Engineer: The target is a TonB C-terminal domain-containing protein from Bacteroidota.

Target sequence: MKRLLFINIFLWQIVNLFAQISETKPFTICDEKNIYSVDNYQLRAVLKDIKEPKSTPEYEGGTLEIRRYFDKITLDHSENSEQVFRSYISFIVNCEGQVGNYNILGNQPDSLRVLEEKIIEKLKKMPNLWSIAENKGNKVDCYQVLVFTVLNGTFTNIFYK

Starting minibinder: SRLEELEELERKLNKLQAEFNADKDAIKATGKPMTDAQQEKFFDQQVFVSEARQIIEIAKAKL

The two are predicted to dock like this:
């Protein structure tokens, strides 16, 4: 009797763990027809299908909170020369609030590209506090870009493109 | 079709990329160092092309 009750409690805990895992869905693109992006006027001159949503993905507490996360991070750098660079990192906040499709924009030397890949690794570990873009009352996928400025391994600024 | 439209946009983007590269190569062929303004312009052009290419890839993934 007590052994069966204990087994049921244990099985319930396992089921809840599987339910947690099953609820973590892979990143997907939701809207089949529309592409939403912020600050896209130059892109619209070339790619006429791009739309700007009524509300855009924003990190809770603003870019100050993103900077606080990155304040704890120091990138590799040489003590014998000044390292200064600007990195553009793109990603999608989808209609379900998932963040994915991280990419480095532009063309940097291999040594800087390695550092930009580290920035993406840290972004993937940053708490997902992104708002979901909306257009006409509907949640939509939206392309977002963060710009990182780095001086000798230290992040001096982080802002939306 | 949607795929044909996206492939046409991709071809236009590739042509634009080639024009940017040709402008950069023409400056390099002078033998003079690029100015800071020229370097910034070419970097910004690469960011723009990268962004447009990523958006085309996103649209293709929805097919």
């Amino acid at each position: 009797m007590k052994r069966l009750l204990f087994i049921n409690i244990f099985l319930w805990q396992i089921v809840n763990l599987f339910a947690q895992i099953s609820e973590t869905k892979p990143f997907t693109i939701c809207d089949e027809k529309n592409i939403y992006s912020v600050d896209n006027y130059q892109l619209r001159a070339v790619l006429k299908d791009i739309k700007e949503p009524k509300s855009t993905p924003e990190y809770e507490g603003g870019t100050l909170e993103i900077r606080r996360y990155f304040d704890k991070i120091t990138l590799d750098h040489s003590e014998n020369s000044e390292q200064v660079f600007r990195s553009y990192i793109s990603f999608i906040v989808n209609c379900e609030g998932q963040v994915g499709n991280y990419n480095i924009l532009g063309n940097q030397p291999d040594s800087l590209r390695v550092l930009e890949e580290k920035i993406i690794e840290k972004l993937k570990k940053m708490p997902n506090l992104w708002s979901i873009a909306e257009n006409k009352g509907n949640k939509v996928d939206c392309y977002q870009v963060l710009v990182f400025t780095v001086l000798n391994g230290t992040f001096t600024n982080i802002f939306y493109k | 079709s949607r795929l044909e439209e996206l492939e046409e946009l991709e071809r236009k983007l590739n042509k634009l990329q080639a024009e940017f590269n040709a402008d950069k190569d023409a400056i390099k062929a002078t033998g003079k160092p690029m100015t800071d303004a020229q370097q910034e312009k070419f970097f910004d052009q690469q960011v723009f092309v990268s962004e447009a290419r990523q958006i085309i890839e996103i649209a293709k993934a929805k097919l």

All structures and binding effects here are computed predictions, not measurements.

What does K62V do to the binder?

Analyst: Lys62, on the second helix, lies against target Ile29, Asp31 and Glu32, hydrogen-bonds to the backbone of Asp31 and Asn34, and forms a salt bridge with Asp141. Predicted affinity decreases. Valine still touches Ile29 and Glu32, but losing the polar links probably costs it.

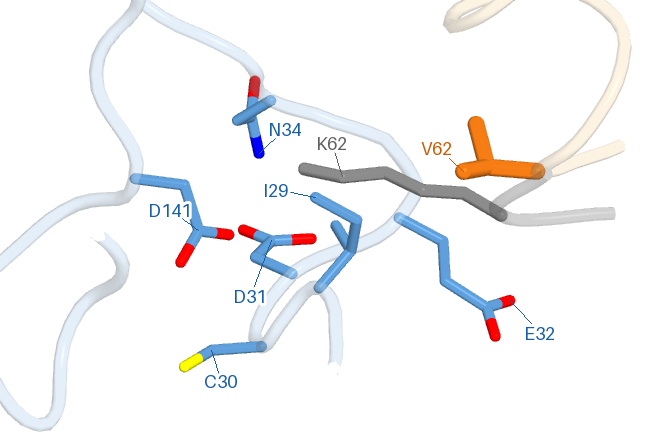
K62V near target Ile29, Asp31, Glu32, Asn34 and Asp141, with the old side chain gray, the new one orange and target residues blue. Dashes in these pictures mark polar contacts in a single prediction; the text follows the consensus of the predictions, so the two can differ.

Engineer: And E40F, earlier in that helix?

Analyst: Glu40 pairs with target Arg86. The substitution is predicted to be very harmful, leaving no reliable binding pose. Phenylalanine cannot balance the arginine's charge, which suggests the salt bridge matters.

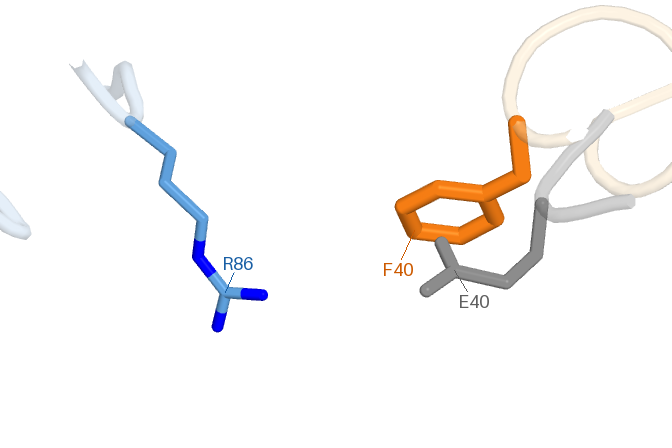
E40F beside target Arg86.

Engineer: What about E51V?

Analyst: Glu51 rests on target Leu43, Leu105 and Tyr143 and forms a salt bridge with Lys161. Predicted affinity decreases sharply, and the complex becomes uncertain. Valine likely lacks both the reach to cover those residues and the charge to meet the lysine.

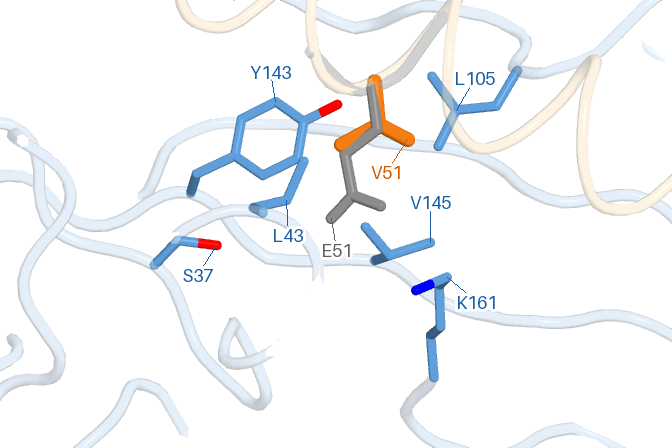
E51V overlaid on the earlier pose, near target Leu43, Leu105, Tyr143 and Lys161.

Engineer: How does I58D fare?

Analyst: Ile58 makes nonpolar contact with target Ile92 and Tyr143. Predicted affinity increases, so this mutant becomes the template. Aspartate hydrogen-bonds to Asn101 and Tyr143, suggesting that this spot rewards a polar partner. Elsewhere, binder Phe43 shifts from target Gln108 to Arg86, binder Glu51 leaves Tyr143, and binder Gln54 loses its hydrogen bond to Asn103.

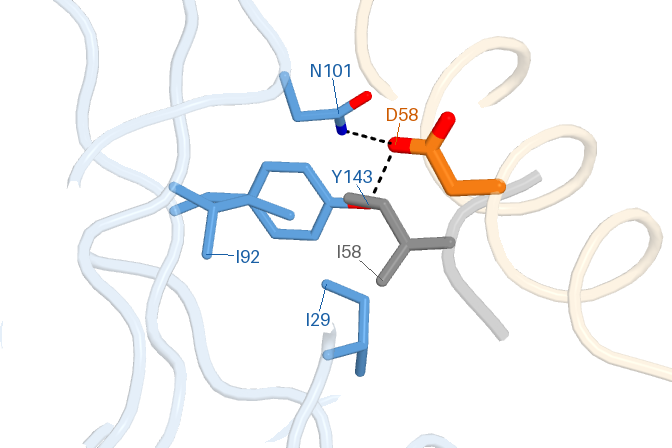
I58D among target Ile29, Ile92, Asn101 and Tyr143.

Engineer: What happens with L9Q, on the first helix?

Analyst: Leu9 sits against target Leu47. The change is predicted to be harmful. The binder adopts a different pose, with Gln9 against target Val84 and Asn152. The leucine pair may help hold the original arrangement.

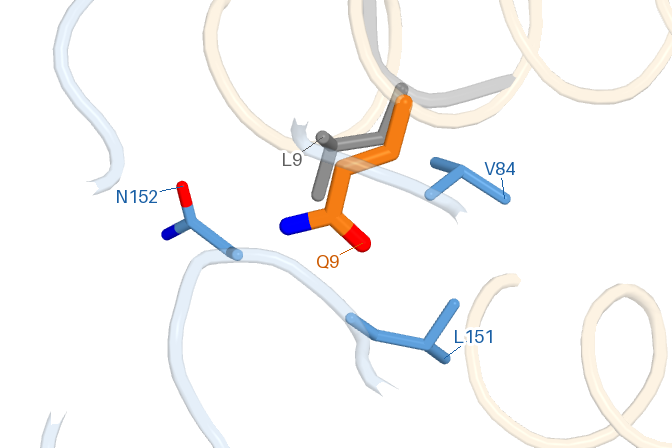
L9Q near target Val84, Leu151 and Asn152, with the old binder overlaid on the new pose.

Engineer: And A52G?

Analyst: Ala52, in the second helix, only grazes target Leu43 and Leu47. Predicted affinity decreases steeply, with no convincing pose. Such light contact hardly explains that, though glycine's flexibility may destabilize the helix.

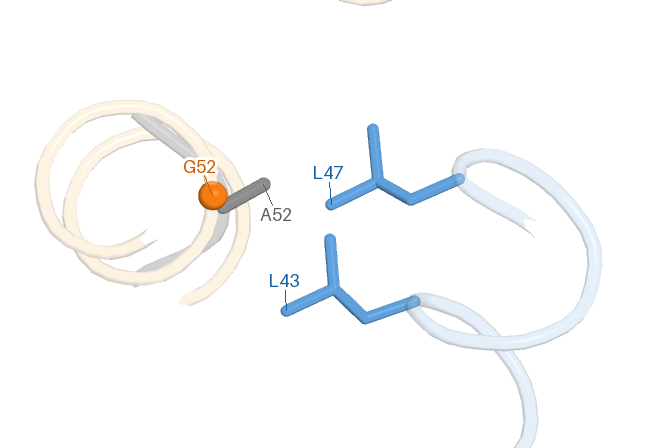
A52G near target Leu43 and Leu47.

Engineer: What does K62V do with Asp58 in place?

Analyst: In this template, Lys62 only touches target Ile29 and Glu32. Here the substitution is predicted to be helpful, and it joins I58D in the template. Valine retains just the Glu32 contact, and binder Ile55 loses touch with target Ile50, so the contacts don't explain the gain. The reversal may arise because the lysine no longer has polar links to lose.

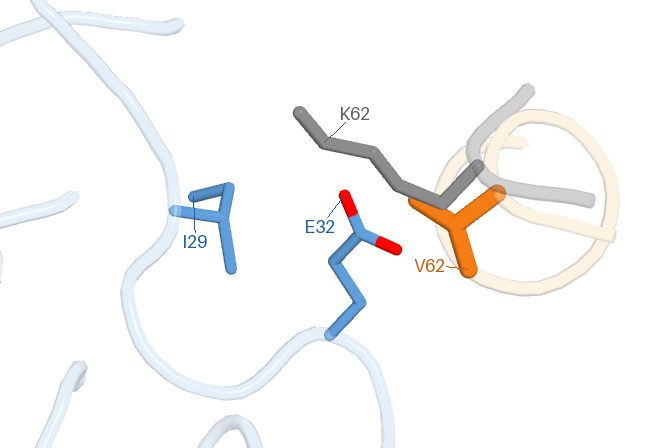
K62V beside target Ile29 and Glu32.

Engineer: How about V47T?

Analyst: Val47, midway along the second helix, nestles against target Tyr88 and Leu105. Predicted affinity decreases greatly, and no dependable pose emerges. Threonine has nearly the same shape, so the likely problem is a hydroxyl in a hydrophobic contact.

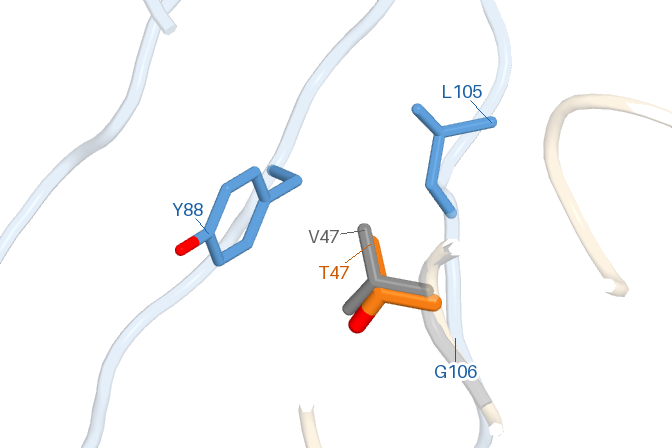
V47T overlaid on the earlier pose, near target Tyr88, Leu105 and Gly106.

Engineer: And Q54D?

Analyst: Gln54 lies against target Asn103. Aspartate is predicted to be very harmful, with the binder's placement left uncertain. It may be too short for that contact, and it puts a negative charge between binder Glu51 and Asp58.

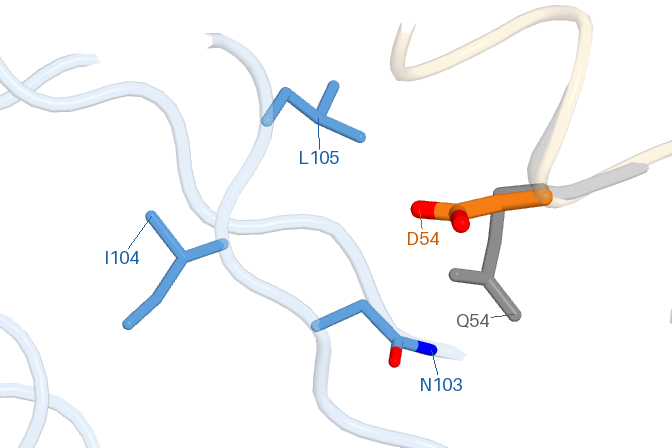
Q54D overlaid on the earlier pose, near target Asn103, Ile104 and Leu105.

Engineer: What does R2H do?

Analyst: Arg2, at the start of the first helix, forms a salt bridge with target Asp49. Predicted affinity decreases. Histidine makes no lasting target contact, presumably because it is shorter and mostly uncharged.

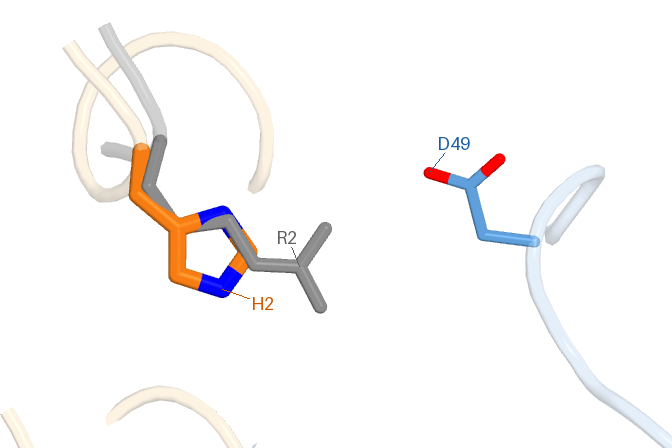
R2H beside target Asp49.

Engineer: What about E51T?

Analyst: Glu51 still rests on target Leu43 and Leu105 and pairs with Lys161. Threonine is predicted to be highly harmful, giving no trustworthy pose. Like valine, it is short and uncharged, and a hydroxyl seems no substitute for glutamate's reach and charge.

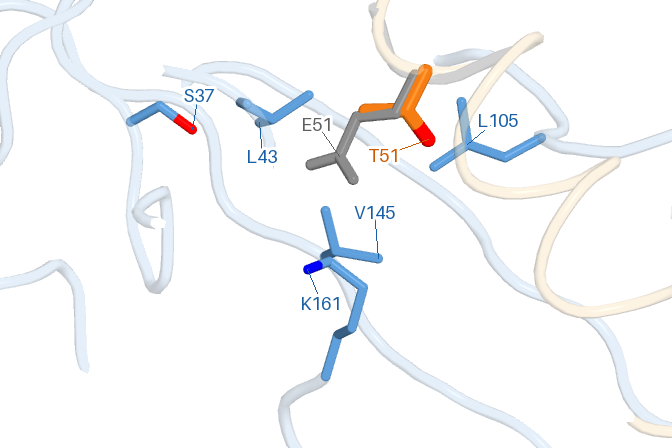
E51T overlaid on the earlier pose, near target Leu43, Leu105 and Lys161.

Engineer: How does I56D turn out?

Analyst: Ile56, on the second helix, touches target Leu47. There is a large decrease in predicted affinity, and the pose is unresolved. Unlike position 58, this site probably offers aspartate no polar partner to offset burying its charge.

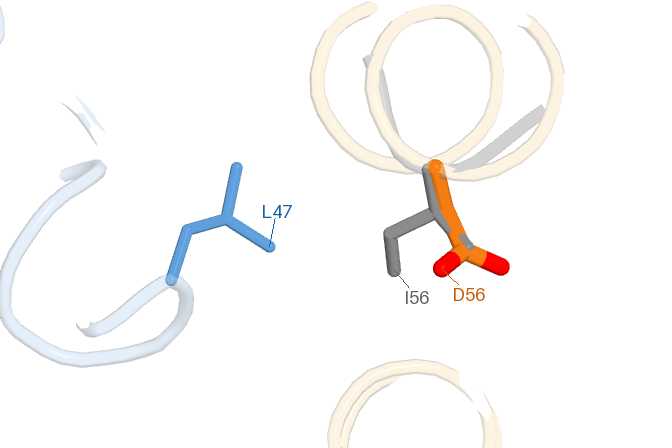
I56D overlaid on the earlier pose, beside target Leu47.

Engineer: And S50I?

Analyst: Ser50 touches target Leu105 and hydrogen-bonds to the backbone of Gly106. Predicted affinity decreases drastically, without a credible pose. Isoleucine's side chain cannot make that bond and may crowd the target backbone.

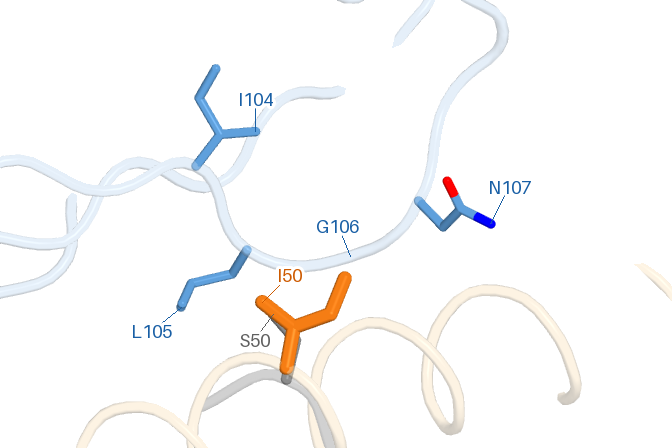
S50I overlaid on the earlier pose, near target Leu105, Gly106 and Asn107.

Engineer: What comes of E5D?

Analyst: Glu5, on the first helix, has no persistent target contact in the template. The substitution is predicted to be harmless, with no clear gain, so the template stays. Aspartate makes no lasting contact either, which plausibly explains the tolerance, although binder Ile55 regains target Ile50.

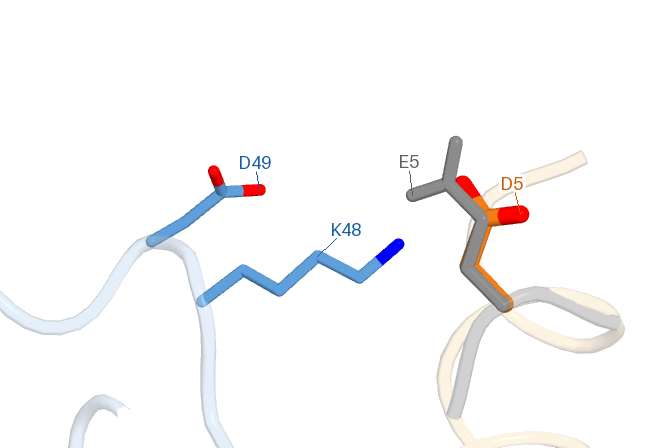
E5D near target Lys48 and Asp49.

Engineer: What about S50N?

Analyst: This again replaces the serine that touches target Leu105 and bonds to the Gly106 backbone. Predicted affinity decreases, though less than with isoleucine. Asparagine touches Leu105 and bonds to its backbone instead, while binder Ile55 picks up target Ile50. Hydrogen bonding seems useful here, with serine's small size fitting best.

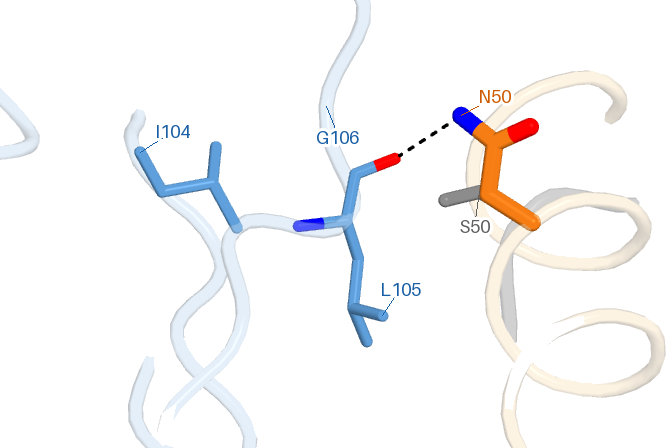
S50N near target Ile104, Leu105 and Gly106.

Engineer: And E51W?

Analyst: It replaces the glutamate that covers target Leu43 and Leu105 and pairs with Lys161. Tryptophan is predicted to be harmful, though less so than valine or threonine. It touches those same residues plus Val38, Asp39 and Val145, and binder Ile55 gains target Leu43 and Ile50. Broader packing apparently compensates only partly for the missing salt bridge.

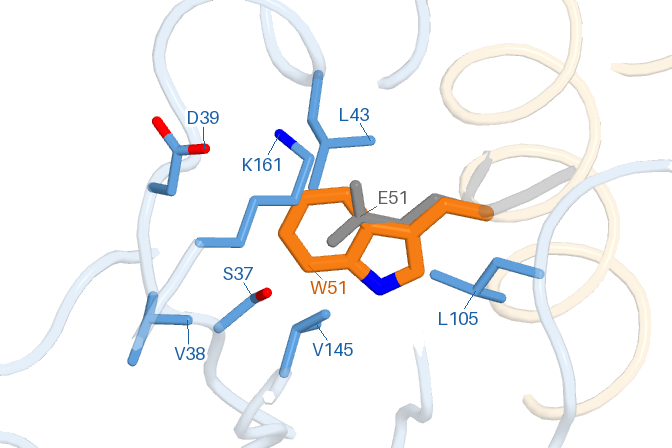
E51W among target Val38, Asp39, Leu43, Leu105, Val145 and Lys161.

Engineer: How does I55W compare?

Analyst: Ile55, on the second helix, contacts target Leu47 and Tyr143. Predicted affinity decreases. Tryptophan keeps both, adds Asp49 and Ile50, and hydrogen-bonds to the Ile35 backbone. Binder Gln54 gains hydrogen bonds to target Asn103 and Tyr143, the latter through backbone, and binder Phe43 moves from target Arg86 to Gln108. These contacts don't explain the loss, though the bulky ring may shift the helix.

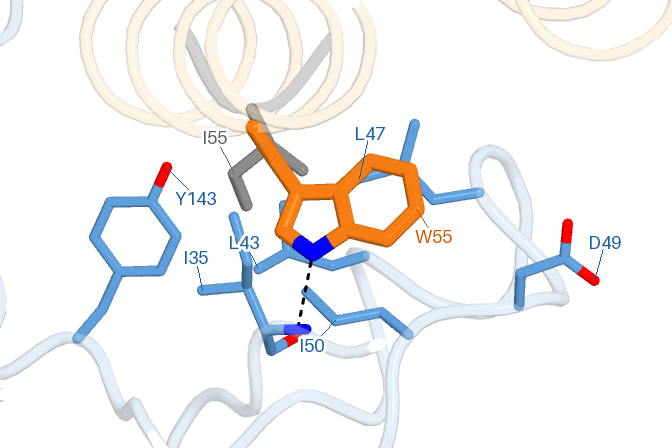
I55W among target Ile35, Leu47, Asp49, Ile50 and Tyr143.

Engineer: And V47I?

Analyst: Val47 sits against target Tyr88 and Leu105. Isoleucine is predicted to be helpful and enters the template. It keeps the same partners, and its extra carbon probably fills the hydrophobic space better, even as binder Asp44 loses its salt bridge with target Arg86.

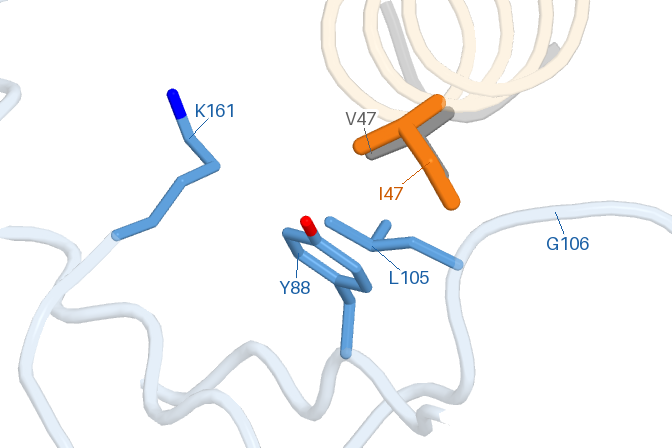
V47I near target Tyr88, Leu105, Gly106 and Lys161.

Engineer: Which design is best overall?

Analyst: The one carrying V47I+I58D+K62V, whose predicted affinity increases greatly over the start, with a confidently modelled interface.

Final sequence: SRLEELEELERKLNKLQAEFNADKDAIKATGKPMTDAQQEKFFDQQIFVSEARQIIEDAKAVL

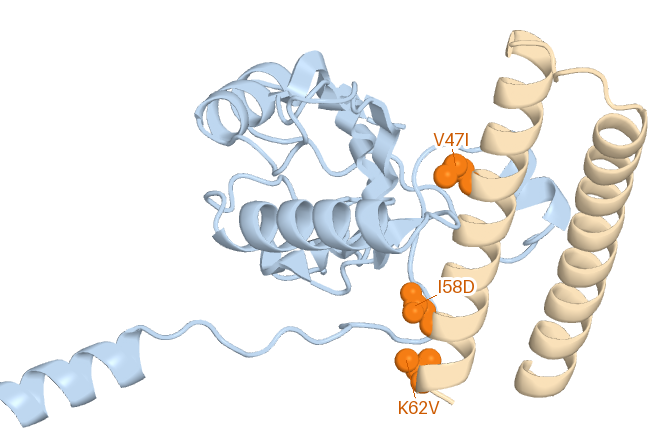
The final complex, with the target pale blue, the binder pale orange and the changed side chains as orange spheres.

Engineer: So what does this target want from a binder?

Analyst: The predictions favor a helix with a hydrophobic center and well-placed polar partners. Binder Ile47 covers target Tyr88 and Leu105, while binder Leu9, Ile55 and Ile56 gather around target Leu47. Binder Phe43 and Phe48 also pack at the interface, though neither is varied here.

They favor binder Arg2, Glu40 and Glu51 opposite target Asp49, Arg86 and Lys161, respectively. Binder position 50 suits a small hydrogen-bonding serine by the target Gly106 backbone, 54 a glutamine by Asn103, and 58 an aspartate by Asn101 and Tyr143. Valine at 62 is favored only once Asp58 is present.

They disfavor polar residues at binder positions 9, 47 and 56, glycine at 52, aspartate at 54, larger residues at 50, and loss of those three salt bridges. Tryptophan at 51 or 55 adds contacts yet lowers predicted affinity, so fit appears to matter more than coverage.